Designing a Minibinder for an AraC Effector-Binding Domain

The target is an AraC effector-binding domain-containing protein from Tumebacillus, possibly just one domain of it. Its site combines helices, strands and loops, with aromatic and aliphatic side chains among charged ones.

Target sequence: MTEPRIAEKAAFTVIGLEITGPYQEMERIPALWDSLIRRADEVKFIDTWGVSWDREQDFTYIAAFEICDQSPIPDDMVQRNVAAQRYAVFTHHGKVENLRNTFEYAYKTWLPENGLQRNYAAPFLELYDERWQGNTDESSFEIWLPLK

Starting binder, 94 residues: QFPSPLFEDVYSIHHPMSNSAYVLQRLRRAQRLYARFKAENPDGDDDDSERLAELYDRLFSAARGGFSPEEILERAPEFLDRIEEVDRRRRRNR

The binder's first helix supplies most of the starting interface, with some help from the opening loop and second helix. All structures here are predicted, and every verdict on binding comes from scoring them rather than from measurement. Each candidate adds mutations to the best design so far and is compared with it. Residues are the binder's unless assigned to the target.

Q: What does L6M+S20K do to the starting design?

A: It brings a large predicted loss. Leu6 has no lasting contact, while Ser20 sits against target Trp33 and Ile37 and hydrogen-bonds to target Asp34. The candidate cannot be placed reliably, so neither replacement's contacts can be read.

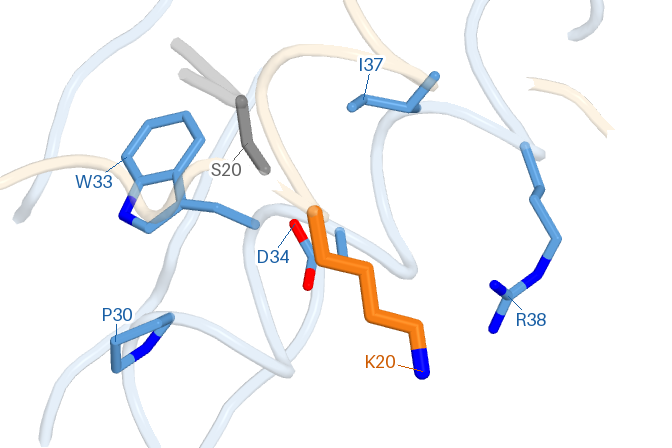
S20K overlaid on the earlier pose near target Trp33, Asp34 and Ile37, with the old side chain gray, the new one orange and target residues blue. The close-ups each come from a single predicted structure, whose polar contacts are dashed; the text goes by what most predictions agree on, which may be fewer bonds.

Q: How does S20K+Y22L fare?

A: Predicted binding is greatly reduced, again without a dependable pose. Tyr22 originally rests against target Trp132 and Gln133. Both losses share Lys20, but neither isolates it.

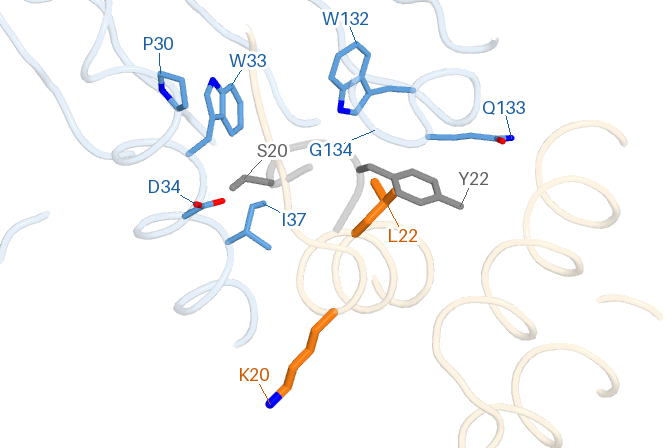
S20K+Y22L with target Trp33, Asp34, Trp132 and Gln133.

Q: What about A21V+F60P?

A: The pair is expected to hurt badly, and its placement is uncertain. Ala21 touches target Tyr128, and Phe60 touches target Asp41. Proline may disrupt the second helix, and branched valine may fit poorly in the first.

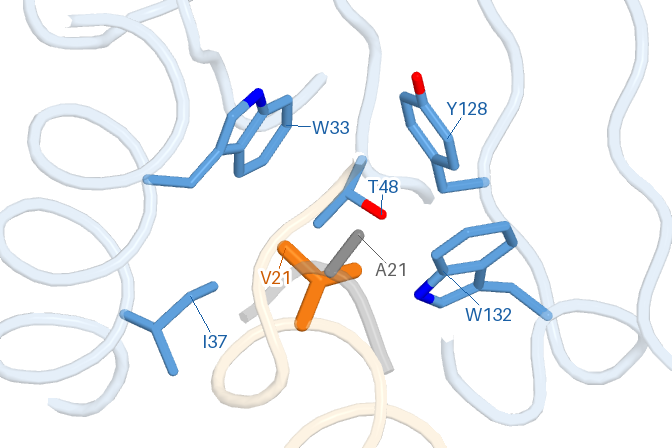
A21V near target Trp33, Tyr128 and Trp132.

Q: What happens with F2Q+P3L in the opening loop?

A: Predicted binding is essentially unchanged. Gln2 gives up phenylalanine's contact with target Glu56, while Leu3 keeps proline's with target Tyr120. The lost contact may matter little. The starting design stays.

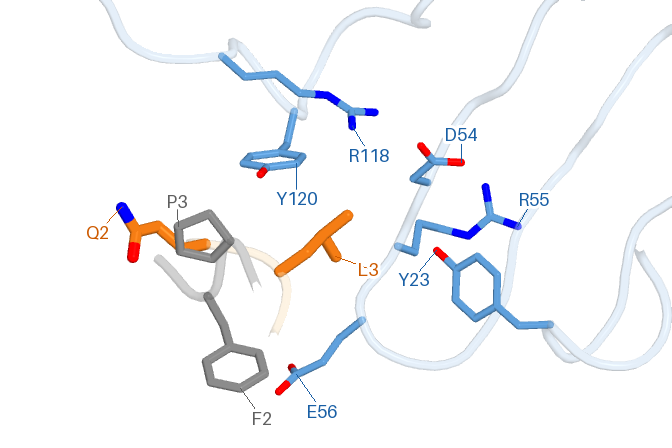
F2Q+P3L near target Glu56 and Tyr120.

Q: And the conservative pair V23L+R64K?

A: Predicted affinity is far lower, with no trustworthy pose. Val23 lies against target Ile37, and Arg64 forms a salt bridge with target Asp41. The replacements keep hydrophobicity and charge, so shape or reach may be the trouble.

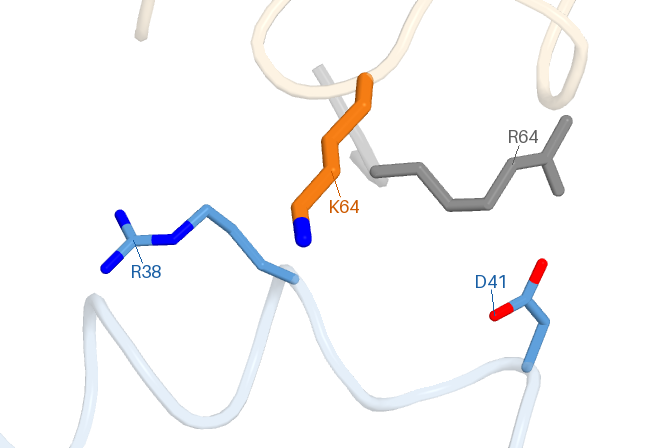
R64K overlaid on the earlier pose beside target Arg38 and Asp41.

Q: Does F7S+H14Y make a difference?

A: By the score, hardly any. Position 7 trades contacts with target Tyr23 and Asp54 for a faint brush with target Phe103 and Tyr107. Tyr14 keeps target Met26 but loses target Glu27, and Met17 gains target Tyr128. These shifts may offset one another, and neither mutation is kept.

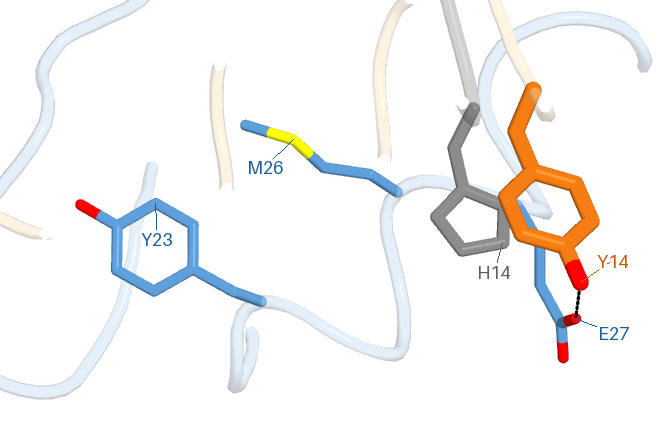
H14Y near target Tyr23, Met26 and Glu27.

Q: What comes of L6M+A21H?

A: A predicted gain, and this becomes the best design so far. Met6, like leucine, makes no stable contact. Where Ala21 reaches only target Tyr128, His21 also meets target Trp33 and Trp132. A flat ring plausibly suits this aromatic cluster, though it is not tested alone. Gln31 also gains a hydrogen bond to the backbone of target Val43.

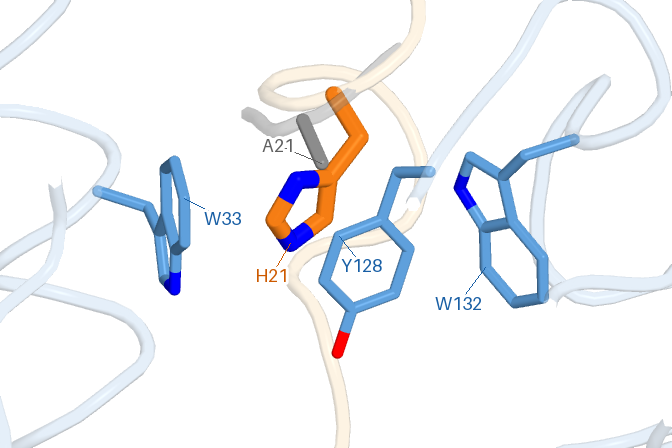
A21H among target Trp33, Tyr128 and Trp132.

Q: Building on that, what does F2W+Y22L+Q25V do?

A: Predicted binding is greatly improved, and all three carry forward. Position 2 moves from target Glu56 to target Asp54 and Tyr120. Leu22 settles against target Trp132 and Gln133, which Tyr22 now only grazes. Val25 adds target Tyr128 and Glu130 to glutamine's contact with target Asp129. The backbone at positions 63 and 67 also gains hydrogen bonds to target Arg38. Compact nonpolar side chains may seat the first helix better, but credit belongs to the trio.

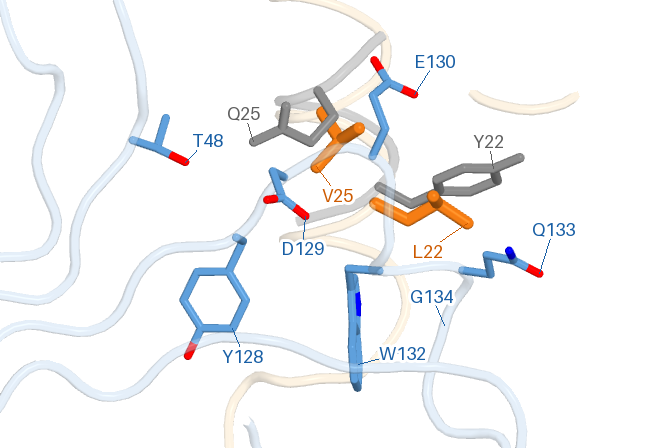
Y22L+Q25V along target Tyr128, Asp129, Glu130, Trp132 and Gln133.

Q: How does D9L+S20K+Y34L compare?

A: It is far inferior by the score and cannot be placed with confidence. Asp9 and Tyr34 have no persistent target contacts in the best design so far, while Ser20 still bonds to target Asp34. The contacts do not identify a cause.

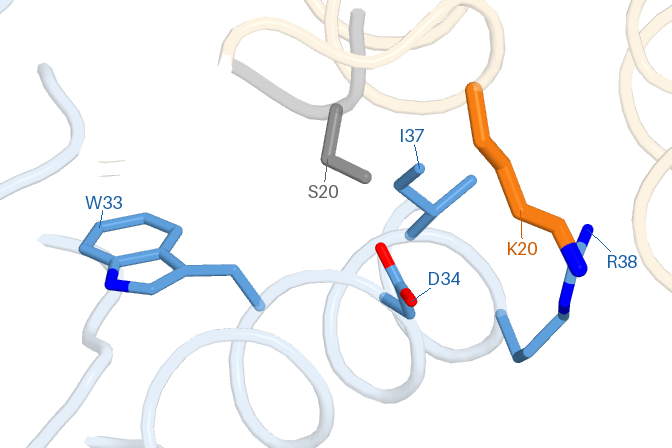
S20K overlaid on the earlier pose near target Trp33, Asp34 and Ile37.

Q: And Q1G+S20K?

A: Predicted affinity is higher, and both mutations are kept. Lys20 retains target Trp33 and Ile37, adds target Pro30, and replaces serine's hydrogen bond to target Asp34 with a salt bridge. Its hydrocarbon stem can cover nonpolar surface while its tip meets the acid. Gly1 lightly touches target Tyr107 and Tyr120, where Gln1 held no contact.

The pose also shifts: Val10 takes over target Leu99 and Phe103 from Tyr11, and Phe7 gains target Glu104. Since Lys20 also appears in three heavy predicted losses, its value seems to depend on the accompanying residues.

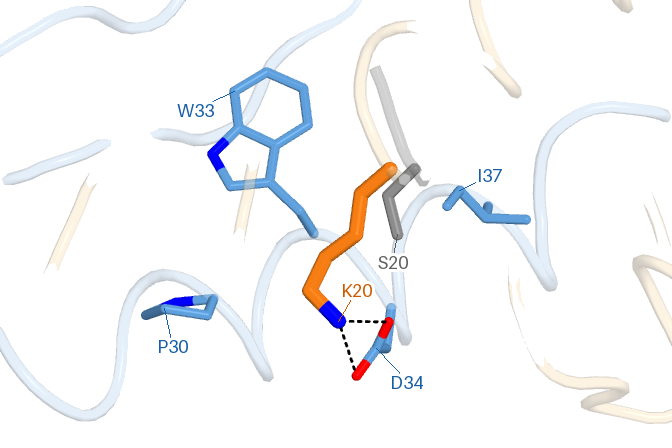
S20K with target Pro30, Trp33, Asp34 and Ile37.

Q: What follows from W2Y+L22Y?

A: A steep predicted loss, with no reliable pose. Trp2 now lies against target Tyr107, its backbone hydrogen-bonded to target Tyr120, and Leu22 contacts target Trp132 and Gln133. Restoring Tyr22 may spoil that fit, but the smaller ring at position 2 could also be responsible.

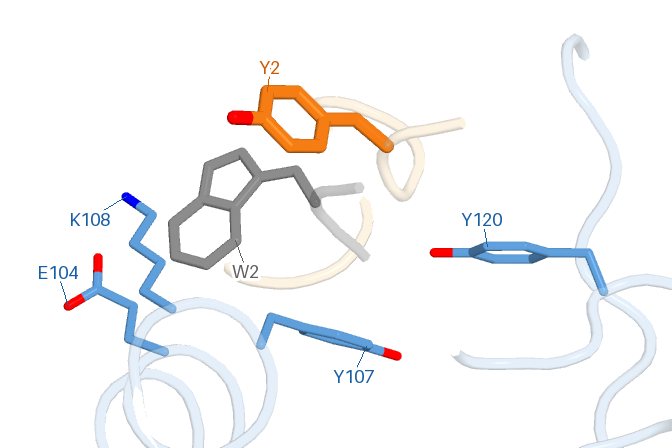
W2Y near target Tyr107 and Tyr120.

Q: What is the effect of S4Q+L24M?

A: It is expected to hurt, and is not kept. Ser4 only skims target Asp54, whereas Gln4 hydrogen-bonds to target Tyr120. Met24 keeps leucine's contacts with target Trp33, Ile37 and Thr48 and adds target Leu36 and Phe65. Val25 gains target Tyr128, while Phe7 loses target Glu104. The contacts do not readily explain this outcome: touching more need not mean fitting better.

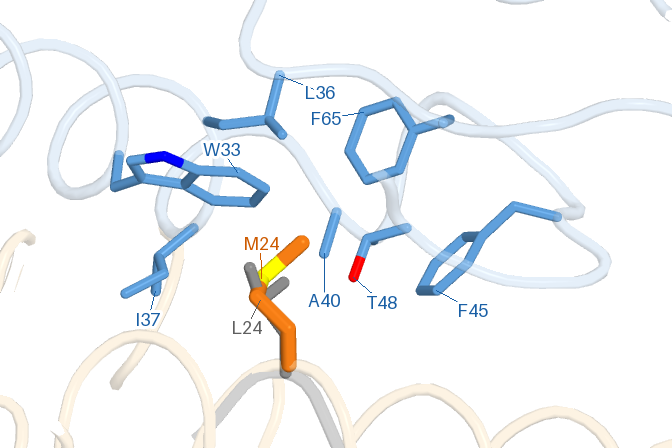
L24M among target Trp33, Leu36, Ile37, Thr48 and Phe65.

Q: What about H14R+H15R?

A: Predicted binding is sharply reduced, and no convincing pose emerges. Both histidines touch target Val96, and His14 also meets target Leu99 and hydrogen-bonds to target Glu126. Two long, charged side chains may suit this largely nonpolar patch poorly, although the neutral Tyr14 was tolerated in an earlier design.

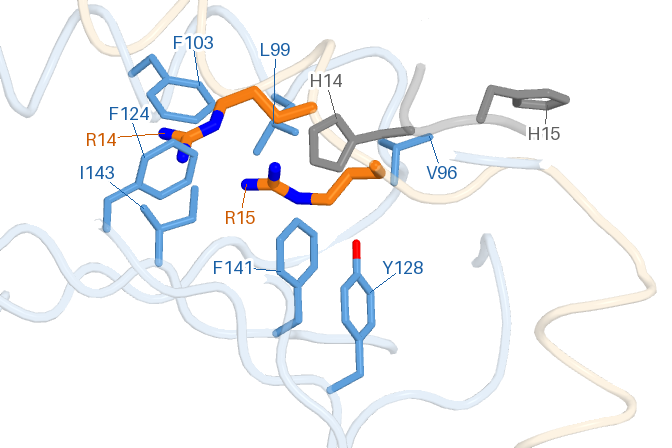
H14R+H15R overlaid on the earlier pose near target Val96, Leu99 and Phe103.

Q: How does S4Q+P5M turn out?

A: Predicted affinity is much lower. Ser4's faint contact with target Asp54 and Pro5's contact with target Tyr23 vanish, and neither replacement finds a lasting partner. The binder shifts, separating His14 from target Val96 and breaking hydrogen bonds from Arg26 to target Gln133 and Arg28 to the backbone of target Ile46. Proline may help set the start of the helix, though Gln4 features in two predicted losses.

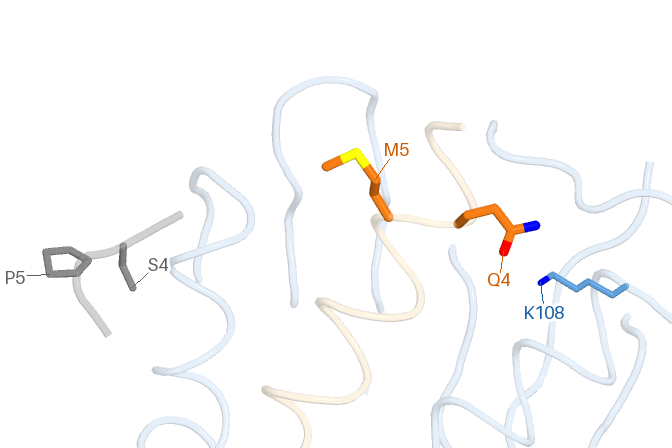
S4Q+P5M near target Lys108, with the old binder overlaid on the new pose.

Q: What does L22E+L24V do?

A: The candidate is far inferior by the score, and its pose is unresolved. Leu22 covers target Trp132 and Gln133, and Leu24 meets target Trp33, Ile37 and Thr48. Glutamate may put charge against an aromatic surface, while valine may leave a gap.

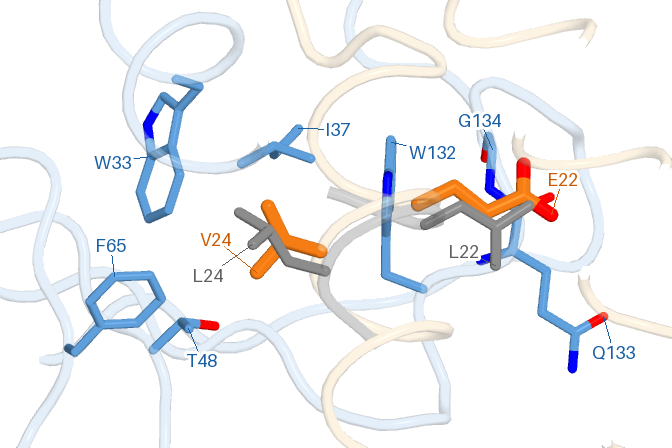
L22E+L24V near target Trp33, Ile37, Trp132 and Gln133.

Q: And V23A+R26Q+Q31N?

A: These are expected to hurt severely, and no secure placement is found. Val23 touches target Ile37, Arg26 hydrogen-bonds to target Gln133, and Gln31 bonds to the backbone of target Ala40 and Val43. Every replacement is shorter, so lost reach is a plausible cause.

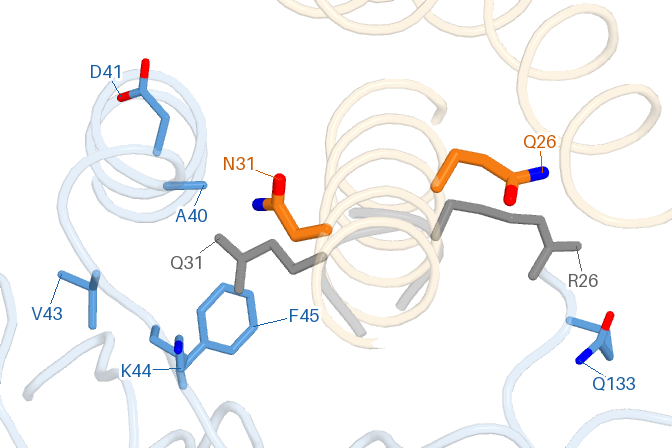
R26Q+Q31N overlaid on the earlier pose near target Ala40, Val43 and Gln133.

The best design overall carries Q1G+F2W+L6M+S20K+A21H+Y22L+Q25V. Its predicted binding is greatly improved over the start, and its modelled interface is confident.

Final binder: GWPSPMFEDVYSIHHPMSNKHLVLVRLRRAQRLYARFKAENPDGDDDDSERLAELYDRLFSAARGGFSPEEILERAPEFLDRIEEVDRRRRRNR

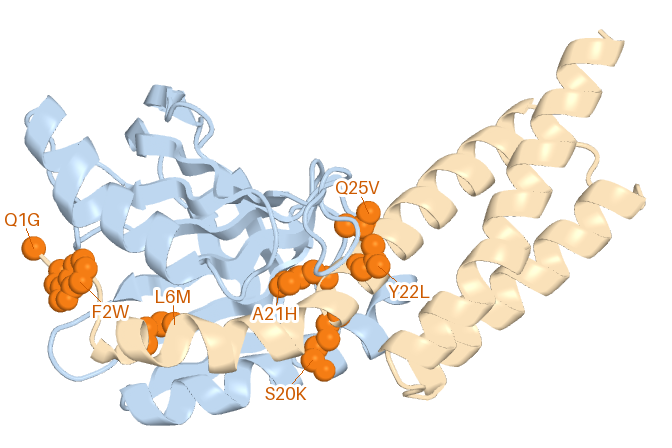
The final complex, with the target pale blue, the binder pale orange and side chains that differ from the start as orange spheres.

The predictions favor a helix that fits closely around target Trp33, Ile37, Tyr128 and Trp132, using a histidine ring at position 21 and aliphatic Leu22, Val23, Leu24 and Val25. Nearer the binder's start, Trp2, Pro5, Phe7 and Val10 cover further hydrophobic surface, and His14 supplies a compact ring that bonds to target Glu126.

Around this core, the favored design uses long polar side chains: Arg26 and Gln31 for hydrogen bonds, Arg28 for salt bridges with target Asp47 and Glu130, and Arg64 for one with target Asp41. Lys20 pairs with target Asp34, but is favored only in the combination that includes Gly1.

With the caveat that every mutation is tested in company, the predictions discourage charge at position 22, paired arginines at 14 and 15, proline at 60, resizing Val23 or Leu24, replacing Pro5, and shortening the side chains that reach for polar partners.